Redesigning a minibinder against single-stranded DNA-binding protein

The starting design was a helical minibinder of 64 residues, modelled with its first two helices lying against the single-stranded DNA-binding protein of Pseudomonadota. All the structures and binding effects described here were computed, not measured.

The target sequence: MLHVNRATLLGRAGRDPDVRTLKGGGKTAAFPLATNQKWTDREGRPTEATEWHRVVVYGPAVDAVEKMLRKGDPVLVEGRIETRGFRDKDGTDRTITEIVVAGPQGTVSILSGRRAADAPQDSGNPGPADADPGTDAGARG

The starting binder: SYLARLWKVAEILYRRLGKSLEQTREILQEIFEDYVEANGIDPEEGKEEFAEFWERAREELENQ

Backbone model:
């Protein structure tokens, strides 16, 4: 049986993406993604919490992220949860958890308010750009 | 296209994440209002466009 590692997040980009070229010639795009939760506490007070996620995109979807995604944009991400080690500026060993968007199961759907949002989504899936919203239950006229 | 991406979000919220139709509608409406504002679309036209989109999306989600 295959194991399942998948995170689905809908939130807003916290910054413009940081795009880098790897030494092997591939590109990555990274950005923070904020997801908010709101609730009423036991005293009736509105309460809000923000969870920050680090998203890293590989492959063809990088070009769309670079061109279309801006700070504040709504974005849906599907990727793998990966934790890696690194050494920070102070020489301290740390771990970081990332949502990695790569391969056929990865998705970045950018829902910016600007009309340039018609750019194709290339997260390793064929985009739904030619798909109807399902208004015709298989009928072809 | 923007509406195709919005539809994908609706499908994920409802079918995969188990949100109710009302919850799904509310989330999509908030996203769509950003689009209306950013593109200077007349608010009444925006309401009609979202209503048309949502009517079709809801029908599809309920029937398939």
């Amino acid at each position: 049986m295959l194991h399942v590692n998948r995170a689905t997040l809908l939130g807003r980009a916290g910054r413009d993406p940081d795009v880098r070229t790897l030494k092997g010639g591939g590109k990555t795009a990274a950005f923070p993604l904020a997801t908010n939760q709101k609730w009423t506490d036991r005293e009736g007070r509105p309460t809000e919490a923000t969870e920050w996620h680090r998203v890293v995109v590989y492959g063809p979807a990088v070009d769309a992220v670079e061109k279309m995604l801006r700070k504040g944009d709504p974005v849906l991400v599907e990727g793998r949860i990966e934790t890696r080690g690194f050494r920070d500026k102070d020489g301290t060993d740390r771990t970081i958890t990332e949502i990695v968007v790569a391969g056929p199961q990865g998705t970045v759907s950018i829902l910016s308010g600007r009309r340039a949002a018609d750019a194709p989504q290339d997260s390793g899936n064929p985009g739904p750009a030619d798909a109807d919203p399902g208004t015709d239950a298989g009928a072809r006229g | 296209s923007y509406l195709a991406r919005l539809w994908k979000v609706a499908e994920i919220l409802y079918r995969r994440l188990g949100k109710s139709l009302e919850q799904t509608r509310e989330i999509l409406q908030e996203i769509f209002e950003d689009y209306v504002e950013a593109n200077g679309i007349d608010p009444e036209e925006g309401k009609e466009e979202f209503a048309e989109f949502w009517e079709r999306a809801r029908e599809e989600l309920e029937n398939q």

On the binder's first helix, Y2, V9, I12 and L13 covered a hydrophobic patch formed by the target's L10, L76 and L111, while R16 made a salt bridge to target E78 near the like-charged R6. On the second helix, I31 rested against target L10, P74 and L111, and D34 paired with target R12. Binder Y35, A38 and N39 met a target loop around G113. Each round altered the best design so far, the incumbent.

Round one tried N39R on the second helix, where the asparagine had hydrogen bonded to the target's G113 backbone and R115. Due to this change, the predicted interaction was reinforced, and the variant became the incumbent. The binder shifted, and the arginine kept the G113 bond while lying against both G113 and R115. Its longer chain may have covered enough of the loop to offset the nearby positive charge.

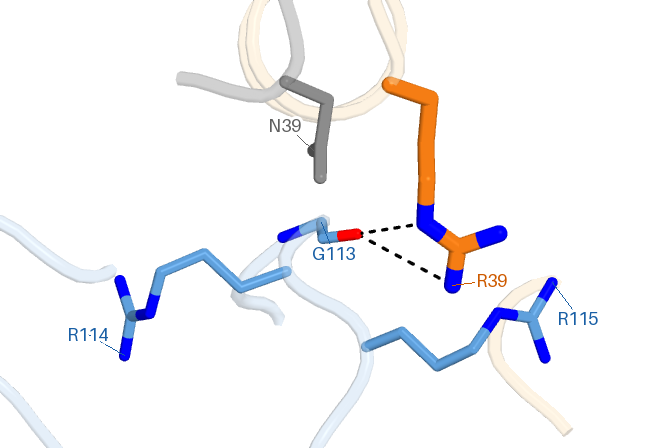
N39R beside target G113, R114 and R115, with the old side chain in gray, the new one in orange and the target's residues in blue. Here and below, any dashes link polar atoms that lie close in one sampled model; some don't hold up in repeat predictions, and the text doesn't count them.

Round two made V9A, trimming a first-helix valine that touched target L76 and L111. With alanine there, engagement would likely be preserved, and the incumbent stayed. The binder moved and A9 only grazed those leucines, so the valine's full bulk seemed dispensable.

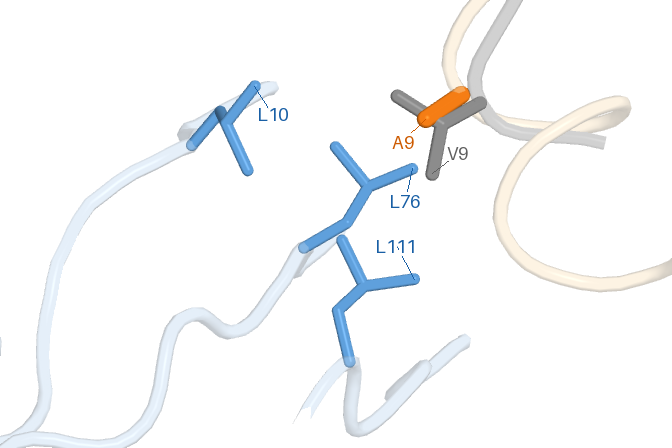
V9A with target L10, L76 and L111.

Round three combined Y2K and L17S. The tyrosine had rested on target L111, S112 and G113, and the leucine on T8. Carrying both, the design was probably a far weaker binder than the incumbent. Neither new residue held on to the target. In the altered pose, binder R5 reached L111 and K8 reached L76 and E78, but V9 left L76. Losing nonpolar contact at both ends of the helix was a plausible cause, though the blame could not be divided.

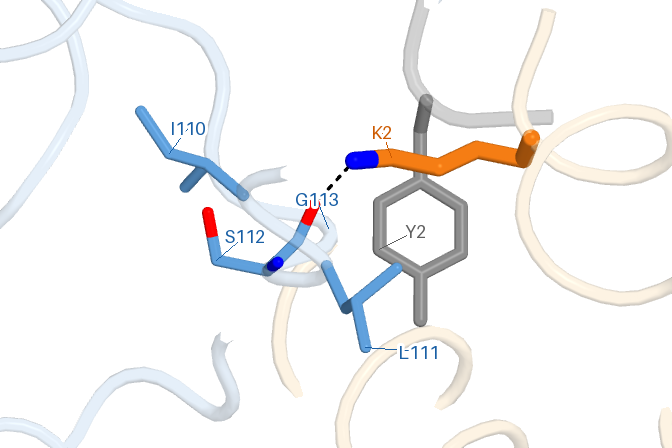
Y2K with target I110, L111, S112 and G113.

Round four tried I12V, shortening a first-helix residue that leaned on target L76. Of the two designs, the better predicted binder was the variant, which took over as incumbent. The valine still touched L76. A smaller branched side chain may have fitted more comfortably, but the contacts showed no clear reason.

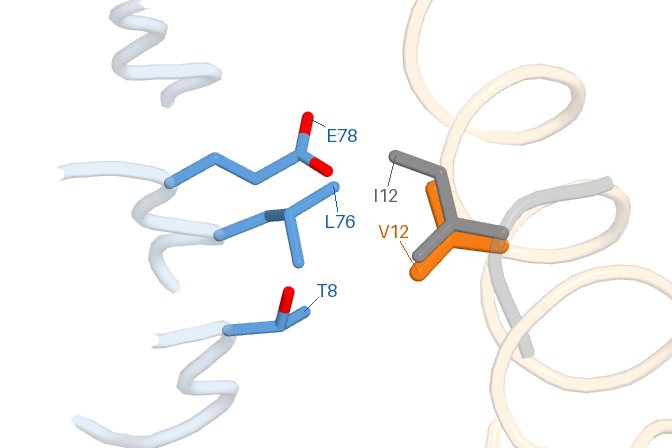
I12V with target T8, L76 and E78.

In round five, A38K replaced a second-helix alanine that sat against target G113. The variant was expected to bind less tightly than the incumbent. The lysine still met G113, but binder D34 lost its salt bridge to target R12. A long, positive side chain one turn from D34 may have disturbed that pairing.

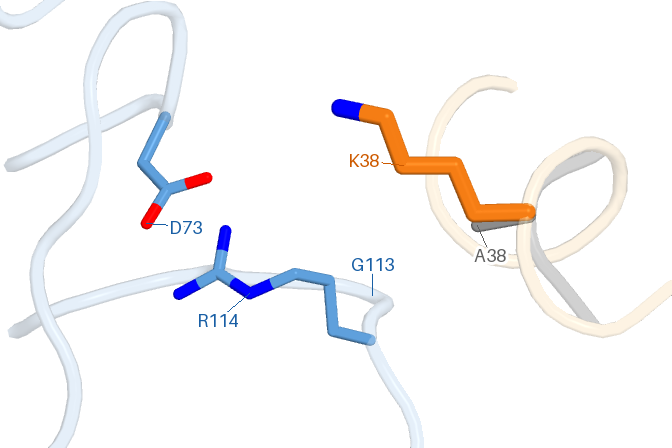
A38K with target D73, G113 and R114.

Round six made K8R, at a first-helix lysine that only brushed target L76, E78 and S109. The change left the modelled interaction undisturbed and was not kept. After a shift in pose, the arginine skimmed L76 and S109. Neither long cation seemed to find much to hold.

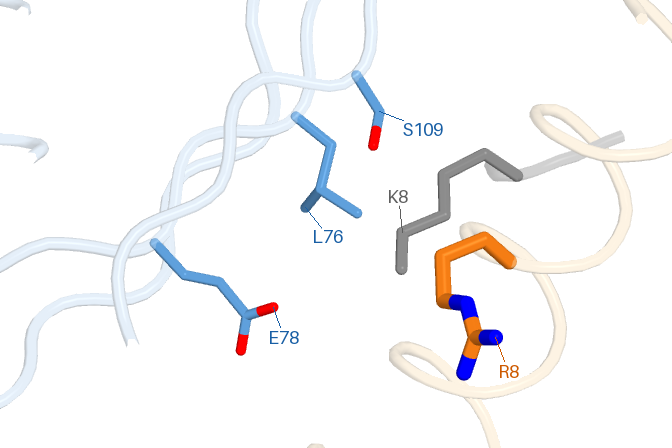
K8R with target L76, E78 and S109.

Round seven reversed a charge with R39E, replacing the arginine that bonded to the target's G113 backbone and lay along R115. With glutamate there, engagement would likely be impaired. The binder moved, and E39 gained a salt bridge to R114 and hydrogen bonds to the backbone of R114 and R115, but lost the G113 bond. Glutamate cannot donate to a backbone carbonyl as asparagine and arginine can, which may have mattered more than matching the loop's charge.

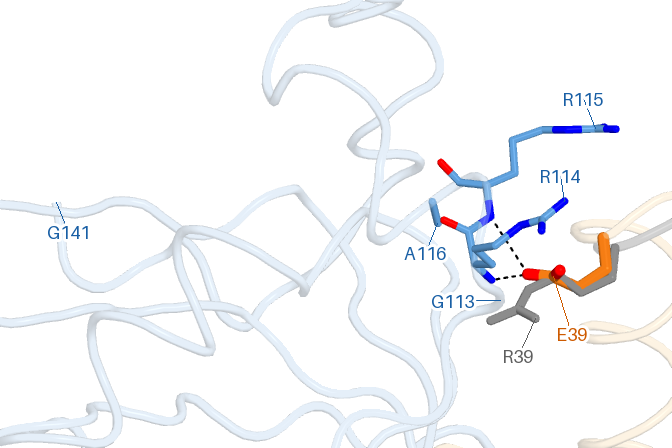
R39E with the target loop from G113 to A116, and G141.

Round eight tried R16E, at the first-helix arginine that paired with target E78 and sat near R6. Carrying it, the design was probably no different a binder from the incumbent, which remained. The salt bridge gave way to a like charge near E78, suggesting that the pairing contributed little overall.

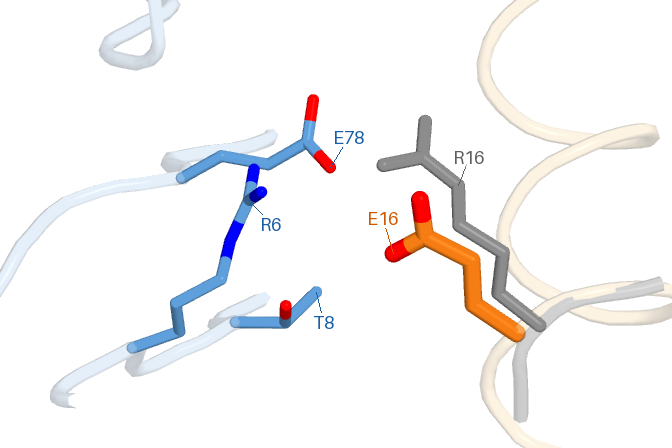
R16E with target R6, T8 and E78.

Round nine brought R5N and K8Y together on the first helix. R5 had hydrogen bonded to the target's I110 backbone, while K8 had scarcely reached L76, E78 and S109. Between incumbent and variant, the prediction favored the variant, and both changes were carried forward. N5 kept the I110 bond and settled against S109 and L111, while Y8 lay on L76 and E78 and hydrogen bonded to the latter. Binder V9 left L111 as the pose adjusted. A compact amide and a hydroxyl-tipped ring plausibly suited this partly polar surface, though neither could be credited alone.

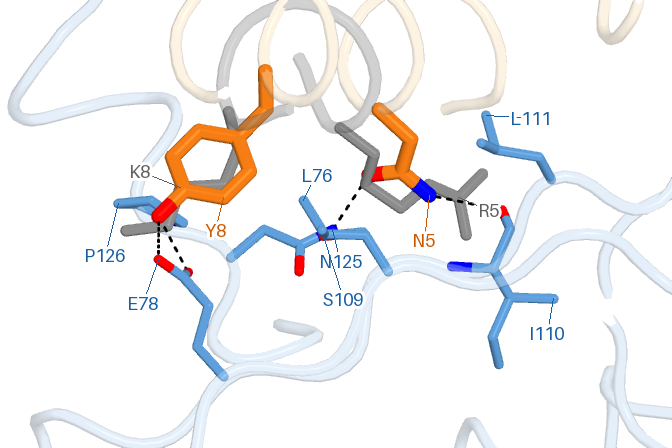
R5N and K8Y with target L76, E78, S109, I110 and L111.

Round ten paired L3F, at a position with no lasting target contact, with R39L, at the arginine bonded to the target's G113 backbone. This variant was expected to bind less tightly than the incumbent. In a shifted pose, F3 found no partner, and L39 touched G113 without the hydrogen bond or the R115 contact. That fitted a need for a donor at position 39, although L3F may have contributed.

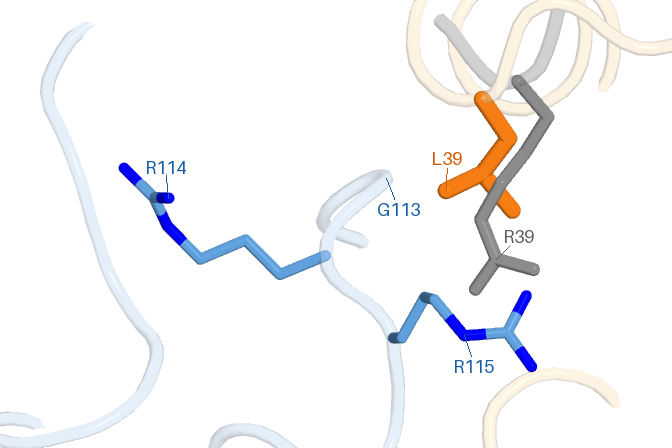
R39L with target G113, R114 and R115.

Round eleven combined Y2Q and V12L. The tyrosine had covered target L111 and S112, and the valine had touched L76. Due to the pair, the predicted interaction was severely undermined. The binder could not be placed reliably, so there were no new contacts to interpret. Loss of the ring, crowding by the leucine or both could have been responsible.

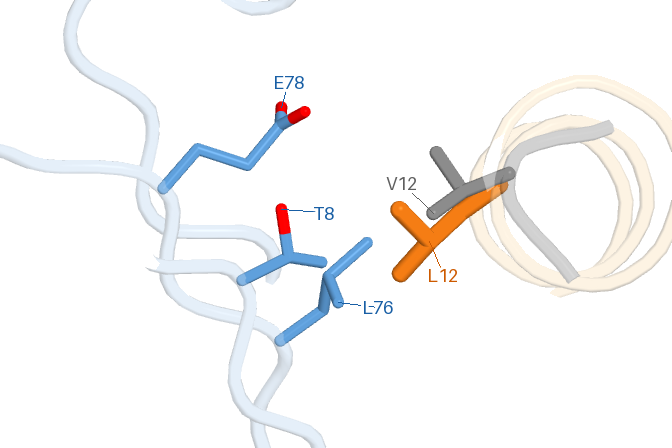
V12L laid onto the earlier design's pose, with target T8, L76 and E78.

Round twelve made N5M, replacing the asparagine that touched target S109 and L111 and bonded to the I110 backbone. With methionine, engagement would likely be impaired. M5 met S109 and P126 but could not make the backbone bond. As the binder moved, its L6 left L111, while V9 gained L111 and L17 gained T8. The added nonpolar contact apparently did not replace the polar anchor.

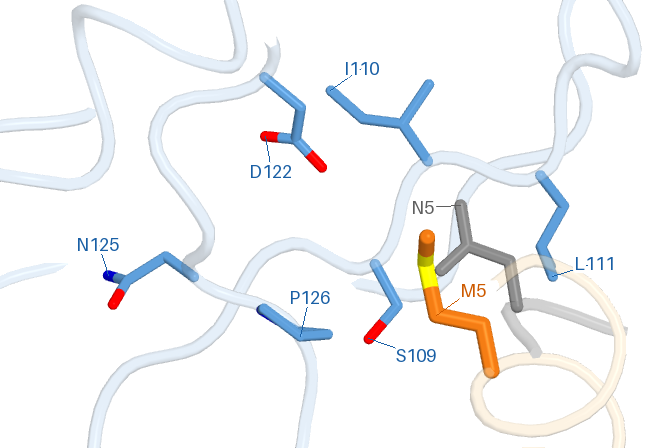
N5M with target S109, I110, L111 and P126.

Round thirteen tried Y35F, removing the hydroxyl from a second-helix ring that rested on target G113. Carrying it, the design probably bound much like the incumbent, which stayed. The pose moved but F35 still covered G113, so the hydroxyl appeared unnecessary.

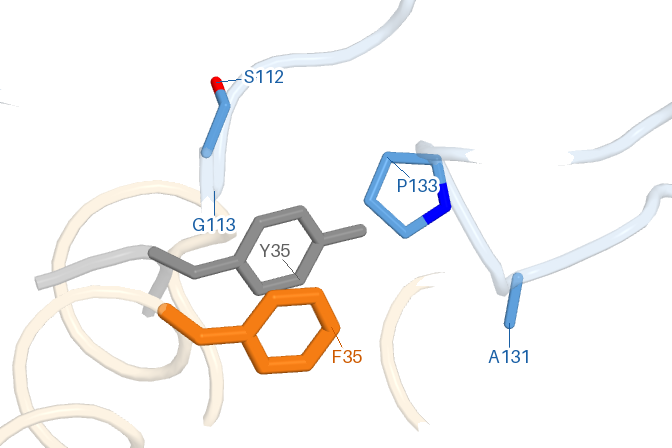
Y35F with target S112, G113, A131 and P133.

Round fourteen made R16Q, neutralizing the arginine paired with target E78. Of incumbent and variant, neither was the better predicted binder, and the change was set aside. The binder shifted and the glutamine only grazed E78. As with glutamate, losing the salt bridge seemed to cost little.

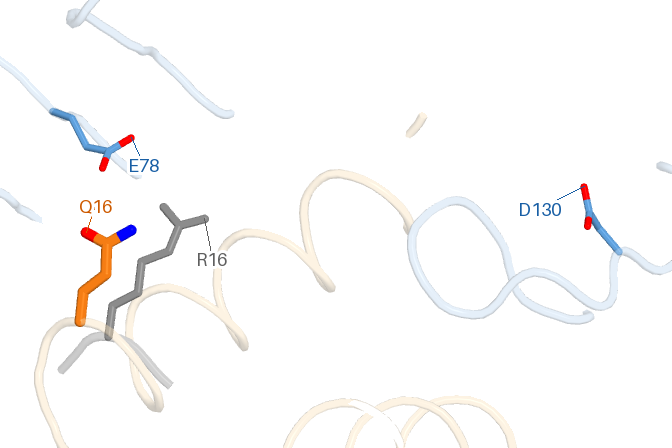
R16Q with target E78 and D130.

Round fifteen repeated Y35F, at the ring over target G113, and added E62L at a third-helix position without a stable target contact. The variant was expected to bind as well as the incumbent, and was not adopted. F35 stayed on G113 and L62 remained unengaged, consistent with neither change mattering much at the interface.

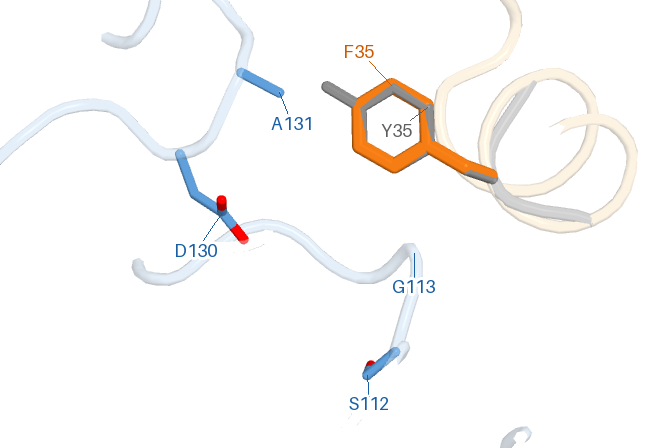
Y35F with target S112, G113, D130 and A131, the old binder laid onto the new pose.

Round sixteen tried N5D, exchanging the amide bonded to the target's I110 backbone for a carboxylate of similar size. Due to this change, the modelled interaction was undermined. The binder moved, and D5 bonded to target S123 and N125, leaving S109, I110 and L111. Like methionine, aspartate lacks a side-chain donor, which pointed to the I110 bond as the valuable feature.

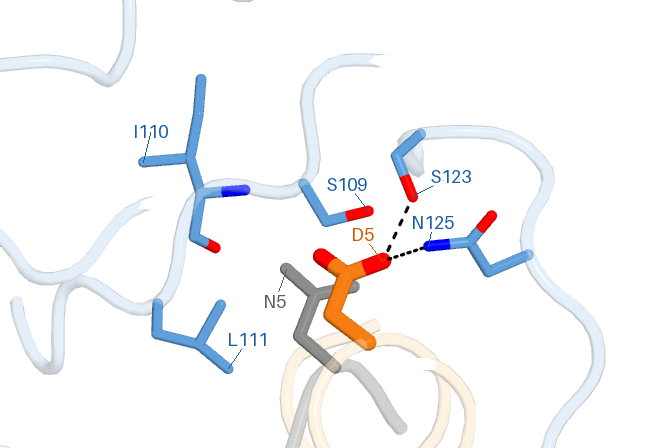
N5D with target S109, I110, L111, S123 and N125.

Round seventeen tested L17S alone, at a leucine that by then only brushed target T8. With serine there, engagement would likely be impaired. S17 made no lasting target contact. So light a touch hardly explained the loss, and the leucine may also have supported the end of the binder's first helix.

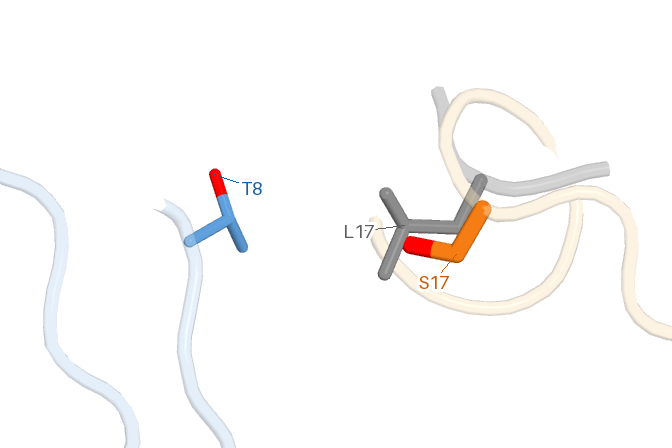
L17S with target T8.

Round eighteen joined E11S, at a first-helix position not engaged with the target, to L17Y, at the leucine skimming target T8. Carrying both, the design was probably a weaker binder than the incumbent. In the altered pose, S11 grazed target A137 and Y17 had no consistent partner. The result fitted a preference for leucine at 17, but E11S could have shared the blame.

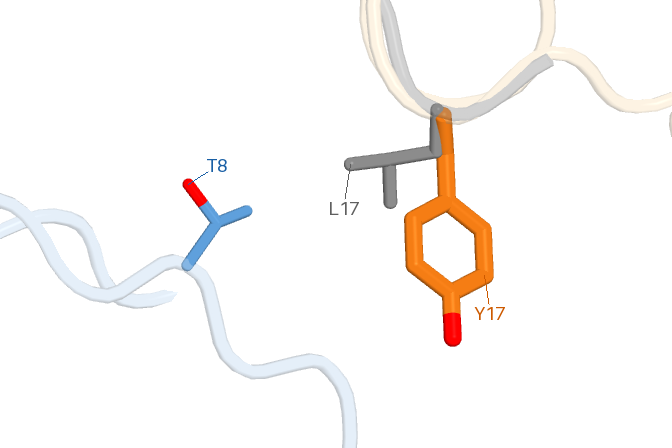
L17Y with target T8.

Round nineteen made V9Y, enlarging the valine that touched target L76. Of the two designs, the incumbent was by far the better predicted binder. Y9 reached L10, L76, S109 and L111 and bonded to the backbone of L76 and S109, but the binder was displaced. Its Y8 left E78 for T107 and S109, N5 lost S109, L6 lost L111, and L17 gained T8. Since alanine had been tolerated, the large ring probably made its contacts at the expense of its neighbors' fit.

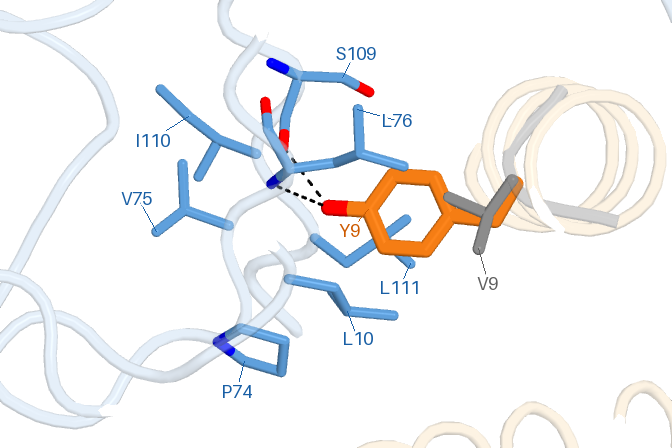
V9Y with target L10, L76, S109 and L111, the old binder laid onto the new pose.

The best design overall came from round nine and carried R5N, K8Y, I12V and N39R. It was predicted to bind far better than the start, with a confidently modelled interface.

The final binder: SYLANLWYVAEVLYRRLGKSLEQTREILQEIFEDYVEARGIDPEEGKEEFAEFWERAREELENQ

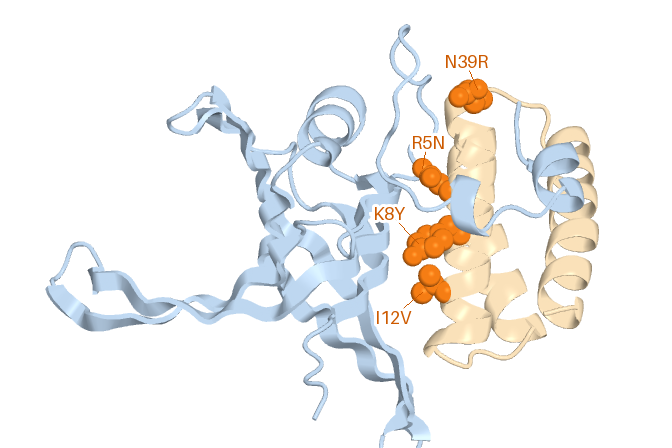
The final complex, with the target in pale blue, the binder in pale orange and the side chains that differ from the start as orange spheres.

For this target, the predictions favor a close-fitting nonpolar face over L10, L76 and L111. Binder positions 9 and 12 suit small side chains such as valine, and tyrosine at 9 is best avoided. L6, L13 and I31 complete that face, though they were never varied. Y2 looks worth keeping, since both variants that lost it fared far worse, but each also carried another change. Leucine is preferred to serine at 17.

Around that patch, the predictions favor hydrogen bonds to the target's backbone, from asparagine at binder position 5 to I110 and from arginine at 39 to G113. Acidic or purely nonpolar replacements are best avoided at both. Alongside N5, tyrosine at 8 suits target L76 and E78. Against G113, either tyrosine or phenylalanine serves at 35, and alanine is preferred to lysine at 38, where it leaves binder D34 paired with target R12. Position 16 tolerates positive, neutral or negative polar side chains. Extra contacts or matched charges that cost the backbone bonds or the close fit are not predicted to help.